# Tuning a helical minibinder against a Papaver Arf-GAP domain

The starting design is a 90-residue minibinder that lays its second and third helices against an Arf-GAP domain-containing protein from Papaver. Every structure and binding effect here is inferred by computation, and none is observed in an experiment.

Target sequence: MRKLKDLMHNSDNRTCADCGAPDPKWASANIGVFLCLKCCGVHRSLGTHISKVLSVTLDDWSDEEIESMIEVGGNSSANSVYEAFIPDGITKPGADSSHEQRSKFIRCVNFPGEQHVNTCI

Starting binder: SLKKKKKKKEVDKFLDKFFEKVNKEIEKILKKLSPEDAKFLKEFLDWYFPLMRPDYQRKFAKKSDKEIKKELKEIFKKLIKFIKEEFLGQ

Predicted complex (target, then binder):
């Protein structure tokens, strides 16, 4: 937990990886991103095989989960991979974006096979 | 084993009381929220609370009653504080 809290202090991890909302308190342990409550709710709907959602404040983390987050290296590192190809018509949400906008973006960039085609629209 | 089954039932009794207390505080919070925020809080709890019980069964499997009570008191404080901060800005 100390290593995880140290990682959270890095500037890229002080805002939600998906929408930029301040002080994310949730994470996807396998994707390696820190998320706000609203975006983590959408990640939860993807299933644990795509996004394993944990609370930084409420959940006990295994050493494997912590090391996975550290290996990815934070939100900027993860986003450089997952957001490399965003189709036309898909807009990255802001902190006040609707659930529909969040869902459309998060499903597009994190669901396997949809990152490479404009069919996400 | 019979000892594990008896311990599991004992832990479940502590968890039932814990969730009862949490739900009473949640009802107070829900009354202060807009319909949209109340719906979101309910949806969050519907997916989060079912995860807590099996995790806490594992956490408390080999702990005394005194340890369980102490730890649940601290978990309660953290959970309610978290919900108030996220939904009420407190």
């Amino acid at each position: 937990m100390r290593k995880l809290k140290d990682l959270m202090h890095n500037s890229d991890n002080r805002t939600c990886a998906d929408c930029g909302a301040p002080d994310p308190k949730w994470a996807s342990a396998n994707i390696g991103v820190f998320l706000c409550l609203k975006c983590c709710g959408v990640h939860r709907s993807l299933g644990t095989h795509i996004s394993k959602v944990l609370s930084v404040t409420l959940d006990d983390w295994s050493d494997e989960e912590i090391e996975s987050m550290i290996e990815v290296g934070g939100n900027s590192s993860a986003n450089s991979v997952y957001e490399a190809f965003i189709p036309d018509g898909i807009t990255k949400p802001g902190a006040d974006s609707s659930h529909e906008q969040r869902s459309k973006f998060i499903r597009c960039v994190n669901f396997p096979g949809e990152q490479h085609v404009n069919t996400c629209i | 084993s019979l000892k594990k089954k008896k311990k599991k039932k004992e832990v479940d009794k502590f968890l039932d009381k814990f969730f009862e207390k949490v739900n009473k505080e949640i009802e107070k919070i829900l009354k202060k929220l807009s319909p949209e925020d109340a719906k979101f809080l309910k949806e969050f709890l519907d997916w989060y609370f079912p995860l807590m019980r099996p995790d806490y069964q594992r956490k408390f499997a080999k702990k005394s009653d005194k340890e369980i009570k102490k730890e649940l008191k601290e978990i309660f404080k953290k959970l309610i504080k978290f919900i108030k901060e996220e939904f009420l800005g407190q």

On binder helix 2, F40 rests against target L37 and K38, F44 against W26 and L37, and W47 against W26, C40 and R44. Binder Y48 covers target W26, L58 and D59 and hydrogen-bonds to D59. Further along, binder D55 sits near the like-charged target D59, and binder K59 forms a salt bridge with target D60. From helix 3, F82 meets target W26 and L58, and F87 meets L37.

Each round makes one or more swaps in the best binder so far, which I call the template.

## The aromatics around target W26

Round 1 places W47→D in the template, which unfavorably shifts predicted binding. The tryptophan spans target W26, C40 and R44, whereas the aspartate variant has no reliable pose. A small carboxylate might seem a good partner for R44, but it probably cannot replace the broad surface of an indole.

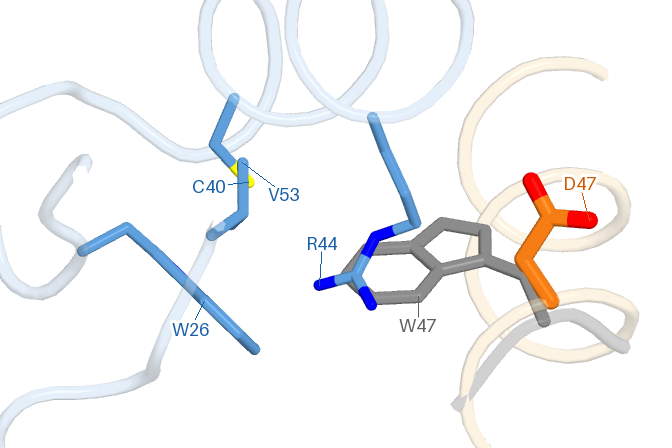
W47→D near target W26, C40 and R44, with the old side chain in gray, the new one in orange and target residues in blue. In every panel, a dashed line is a polar contact in that particular model; the text counts only contacts that most of the models share.

In round 2, F82→Y seems to favor complex formation relative to the template. The ring keeps its contacts with target W26 and L58 and adds a hydrogen bond to W26. The hydroxyl apparently supplies a polar anchor without sacrificing packing. Y82 joins the template.

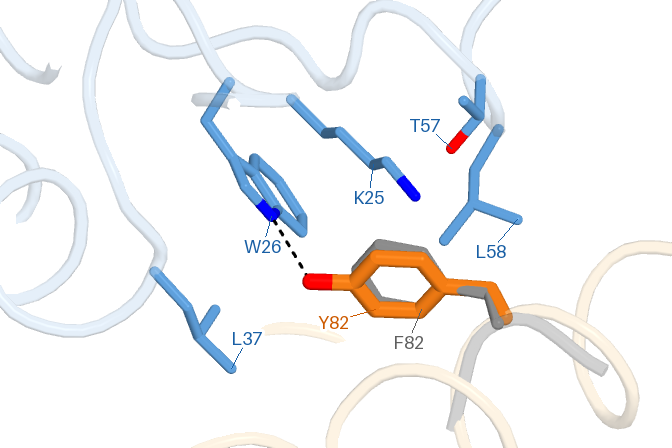
F82→Y beside target K25, W26, L37 and L58.

With Y48→F in place for round 3, predicted binding is much weaker than for the template. Phenylalanine still lies against target W26 and L58, but the contact and hydrogen bond with D59 disappear. Binder Y82 picks up target K25, evidently without compensating. I infer that this template relies on the hydroxyl to engage D59, and Y48 stays.

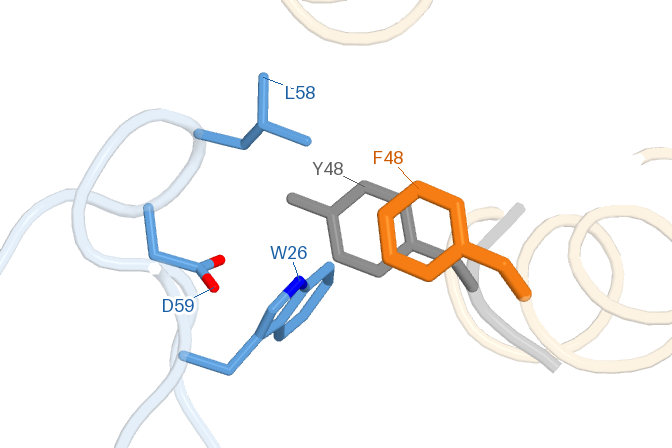
Y48→F with target W26, L58 and D59.

Round 4 tries Y48→K, and binding drops sharply, per the model. No dependable pose emerges. Lysine could in principle pair with target D59, but it gives up the ring that covers W26 and L58, which is the likely problem.

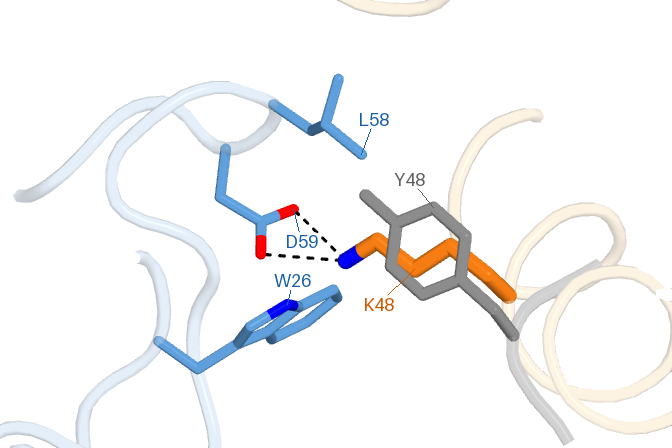
Y48→K alongside target W26, L58 and D59.

## The target's L58–D60 loop and the helix 3 flank

Round 5's mutant, carrying M52→K, P54→V and Q57→R, should bind more avidly than the template. None of the old residues holds a steady target contact, and neither do V54 and R57, but K52 forms a salt bridge with target D59. Binder D55 also shows up near D59 again. The new charge pair is a plausible explanation, though replacing a helical proline could matter too, and the effects cannot be separated. All three swaps carry forward.

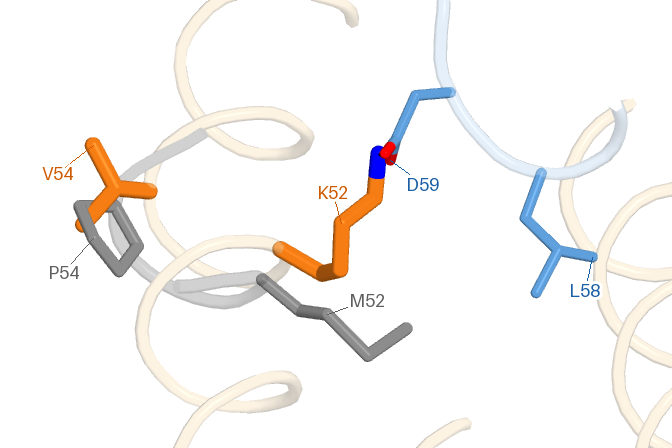
M52→K and P54→V, shown with target L58 and D59.

Round 6 puts E86→S into the template, a large unfavorable shift in predicted binding. The glutamate leans on target L37, which serine only grazes. Binder W47 loses target W26, and Y48 and Y82 both lose L58, while binder E36 and D37 find target H99 and K38, respectively. The longer side chain may help seat the central aromatics, so E86 stays.

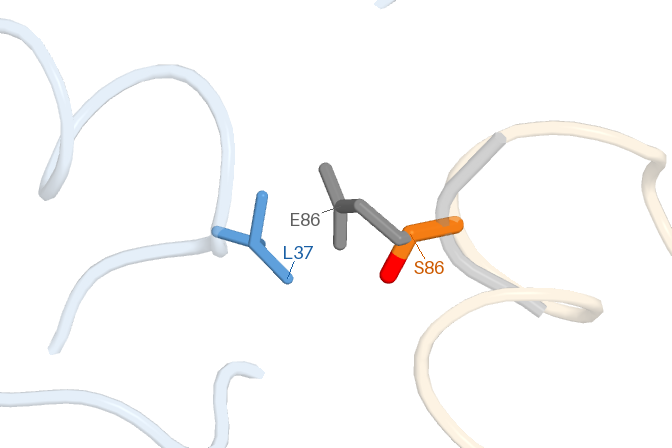
E86→S near target L37, with the old binder overlaid on the new pose.

Round 7 returns to Y48→F, which seems to favor complex formation relative to the current template. As before, the ring keeps target W26 and L58 and lets go of D59. This time, however, binder K52 is there to pair with D59, and it gains a hydrogen bond to the backbone of target L58. Binder W47 also picks up target C40.

The same swap thus has opposite predicted effects in two backgrounds. My reading is that K52 makes the hydroxyl dispensable, and that removing it may let the lysine settle against the loop. F48 enters the template.

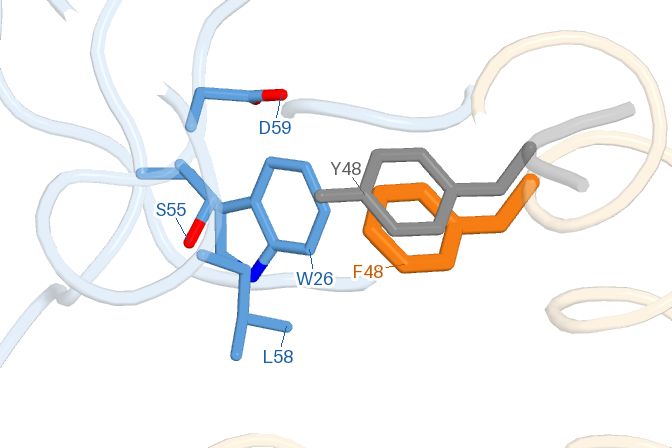
Y48→F with target W26, S55, L58 and D59.

With E85→K in round 8, modelled binding is weaker than for the template. The binder trades a salt bridge to target K25 for one to D23, and W47 loses target C40. Salt bridges are apparently not interchangeable here, perhaps because the K25 pairing better suits the seating of the neighboring rings.

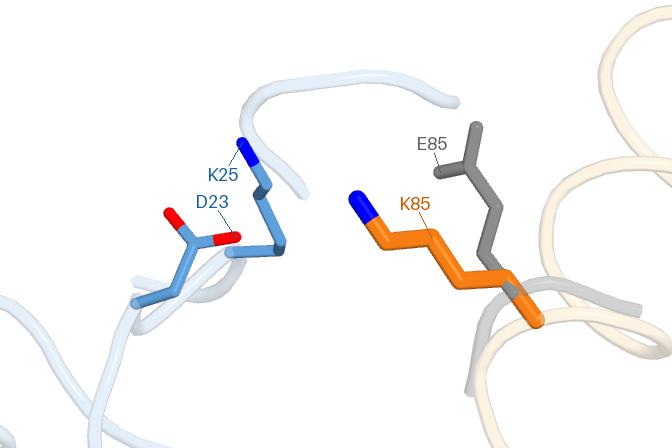
E85→K with target D23 and K25.

Round 9 tries D55→Y, K78→F and Y82→V together, and binding falls steeply in the model. Y55 replaces the like-charge approach to target D59 with packing and hydrogen bonds at D60. F78 lies against target K25, T57 and L58, where lysine only brushed the latter two. V82, however, retains just K25, losing L58 and both the packing and hydrogen bond at W26.

The pose moves too: binder F40 leaves target L37 for G41 and H99, and W47 loses W26 and C40. New contacts at the edge seem not to repay a disrupted center, although no single swap can be blamed.

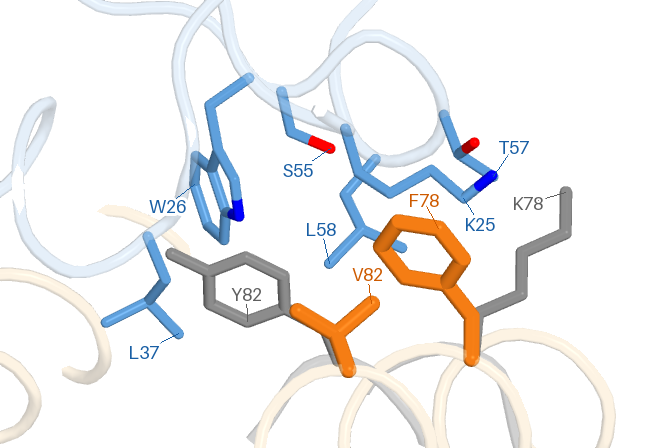
Y82→V and K78→F near target K25, W26, T57 and L58, with the old binder overlaid on the new pose.

Round 10's K52→Y mutant should bind far less avidly than the template. Tyrosine touches target L58 and D59 and hydrogen-bonds to D59, but lacks the lysine's salt bridge and its bond to the L58 backbone. Binder F48 also loses target W26, and Y82 exchanges L58 for L37. A bulky neutral ring seems a poor substitute for a slender amine.

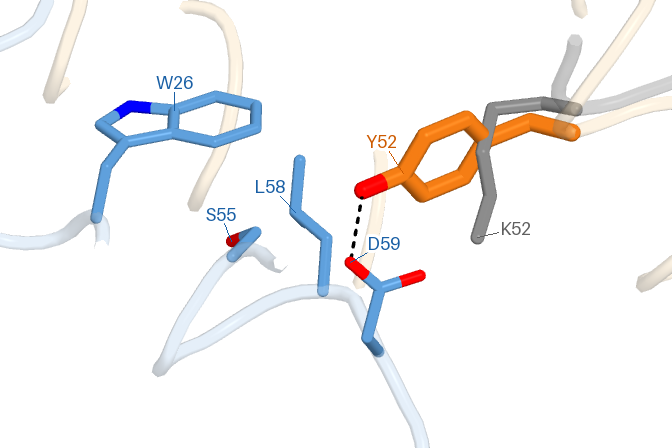
K52→Y near target W26, L58 and D59.

## The central patch and its charged rim

Round 11 places W47→Q, F48→I and F87→L in the template, shifting predicted binding very unfavorably. The original rings collectively cover target W26, L37, C40, R44 and L58, and without them the model cannot place the binder with confidence. Lost aromatic surface is the likely cause, though the individual contributions are unknown.

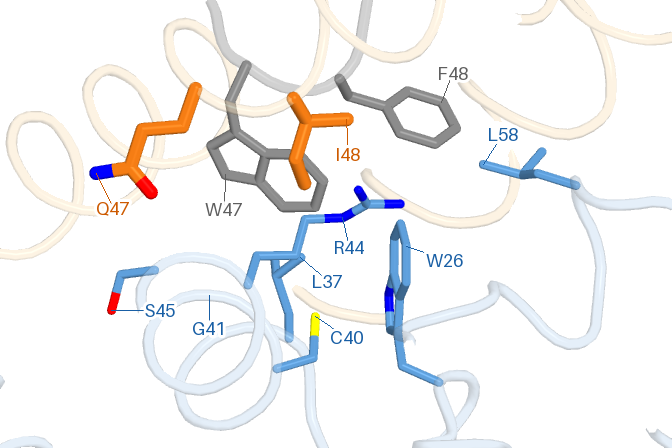
W47→Q and F48→I with target W26, L37, C40, R44 and L58.

In round 12, K52→R seems to strongly disfavor complex formation relative to the template. Arginine keeps the salt bridge to target D59 and touches L58, while binder W47 gains target G41. Like tyrosine, though, it loses the hydrogen bond to the L58 backbone. Positive charge alone looks insufficient, and lysine's compact tip may be what fits both partners.

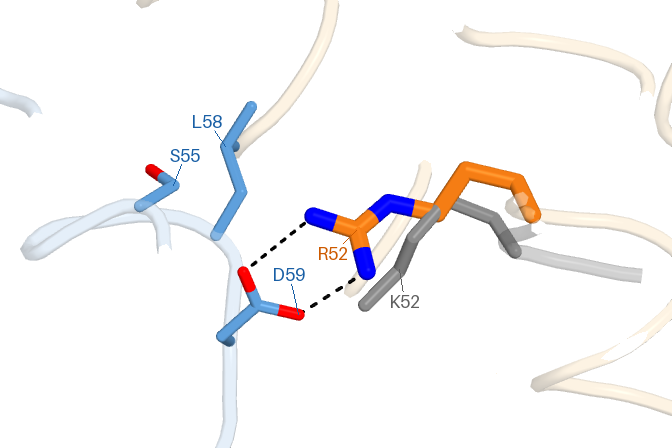
K52→R near target S55, L58 and D59.

With D55→H in round 13, computed binding is weaker than for the template. Locally the change looks attractive, since a hydrogen bond to target D60 replaces the like-charge encounter with D59. Elsewhere, binder W47 loses target C40 and binder E85 loses its bridge to K25, which may outweigh the gain.

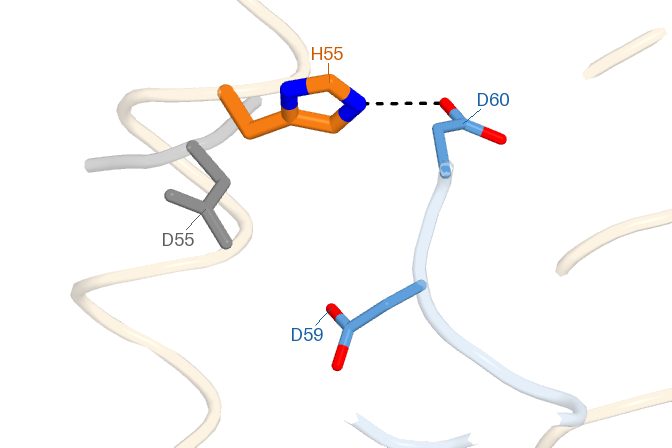
D55→H beside target D59 and D60.

Round 14 tries E86→K, and binding drops heavily, per the model. The glutamate's contact with target L37 gives way to a complex with no trustworthy pose. Lysine is long too, so length cannot be the whole requirement. Taken with serine, this suggests that charge may matter as well, although the contacts don't show why.

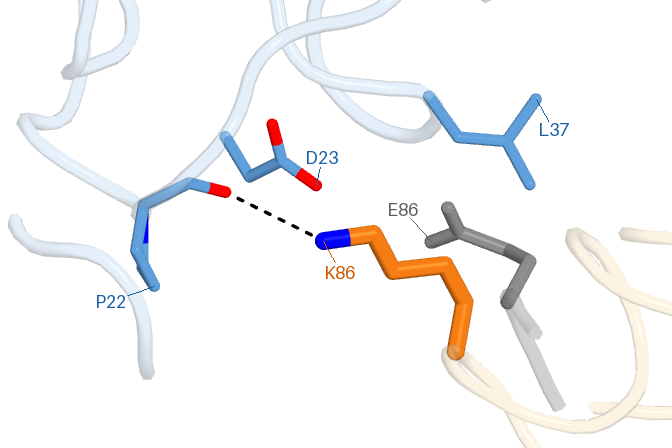
E86→K with target P22, D23 and L37.

Round 15's mutant, with F44→A, F48→I and E85→D, should bind much less avidly than the template. A44 loses target W26 and L37, I48 keeps W26 but trades L58 for L37, and D85 no longer bridges to K25. Binder K52 also releases the target loop, and binder R53 pairs with D59 instead. The smaller side chains probably force a poorer fit, but their effects are entangled.

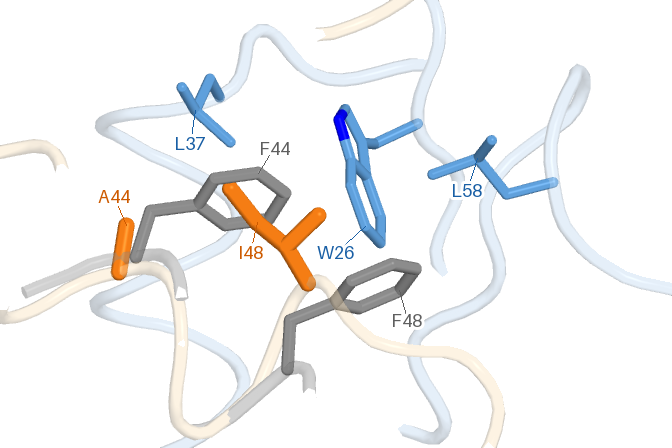
F48→I and F44→A with target W26, L37 and L58.

## Outlying positions and the edges of the site

Round 16 puts K8→N, E43→D and I75→D into the template, unfavorably shifting predicted binding. None of these positions steadily touches the target before or after, so contacts offer no explanation. Asparagine and aspartate are relatively poor helix formers, and a cost to the binder's own fold is possible.

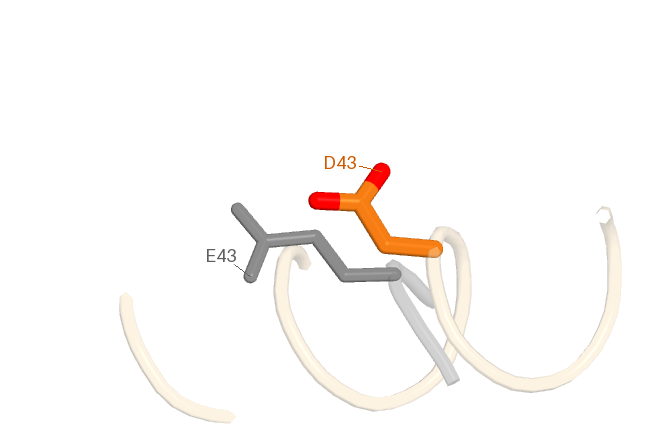
E43→D, with no target residue close enough to be drawn.

In round 17, L79→R seems to disfavor complex formation by a wide margin relative to the template. Arginine retains the leucine's contact with target L58 and adds a hydrogen bond to its backbone. Meanwhile, binder K52 loses both its own bond to that backbone and its bridge to D59. The two cations may be competing for the same stretch of loop.

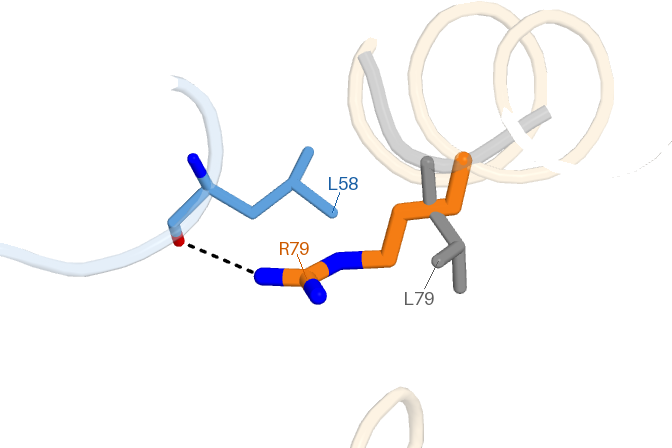
L79→R next to target L58.

With F87→Y in round 18, predicted binding is far weaker than for the template. Tyrosine keeps target L37 and adds K38, but the binder shifts toward target H99, with F40 leaving L37 and W47 leaving W26 and C40. Unlike at position 82, the added hydroxyl finds no hydrogen bond to the target, and accommodating it may unseat the other rings.

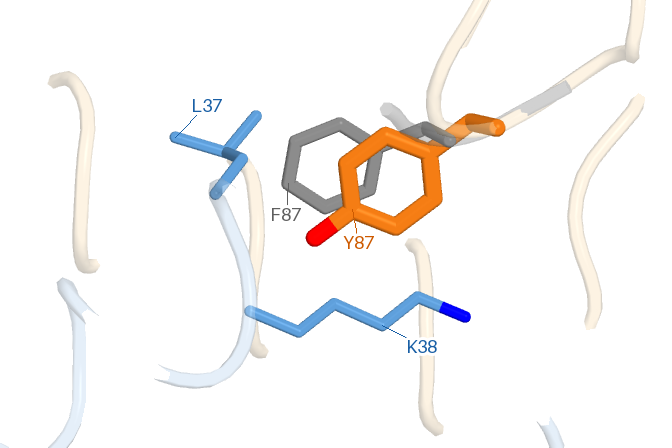
F87→Y near target L37 and K38, with the old binder overlaid on the new pose.

Round 19 tries D55→Q, and modelled binding drops. Glutamine removes the like charge and only skims target D59, yet binder W47 loses target C40, as it does with histidine here. The local contacts don't explain why aspartate is preferred, so its role may be indirect.

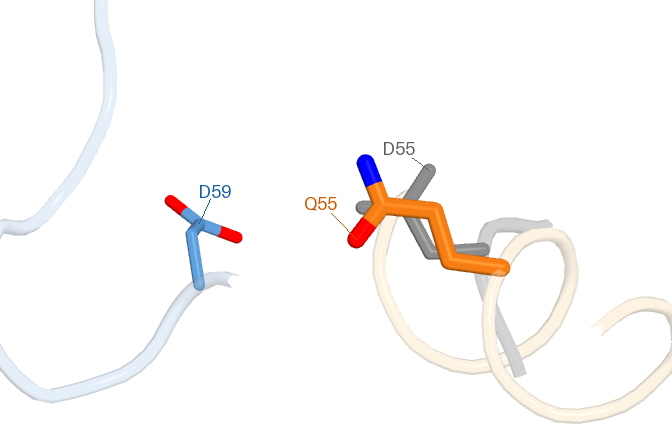
D55→Q beside target D59.

## What this target asks of a binder

The best design is the template from round 7, carrying Y48→F, M52→K, P54→V, Q57→R and F82→Y. It is predicted to bind far better than the starting design, with a confidently modelled interface.

Final binder: SLKKKKKKKEVDKFLDKFFEKVNKEIEKILKKLSPEDAKFLKEFLDWFFPLKRVDYRRKFAKKSDKEIKKELKEIFKKLIKYIKEEFLGQ

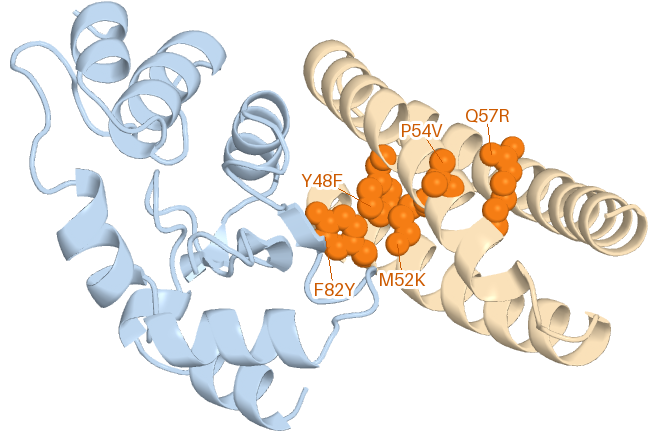
The final complex, with the target in pale blue, the binder in pale orange and side chains that differ from the start as orange spheres.

The predictions favor an aromatic cover over target W26, L37, C40 and L58, supplied by binder F40, F44, W47, F48, Y82 and F87, with L79 adding nonpolar contact at L58. Tyrosine suits position 82, where it can hydrogen-bond to W26, while phenylalanine suits 87. At 48, phenylalanine wins only in the background containing K52, and tyrosine is preferred in the earlier one.

Around the rim, they favor lysine at binder 52 for target D59 and the L58 backbone, glutamate at 85 for K25, and glutamate at 86 against L37. Binder K59 pairs with target D60 in both the starting and final designs, though it is never varied. D55 outperforms the replacements tried, despite its like-charged neighbor.

They argue against shrinking or charging the central rings, putting arginine at 52 or 79, or turning 85 or 86 positive. Above all, they discourage gaining an edge contact at the price of the packing around target W26 or the lysine's hold on the L58–D59 loop.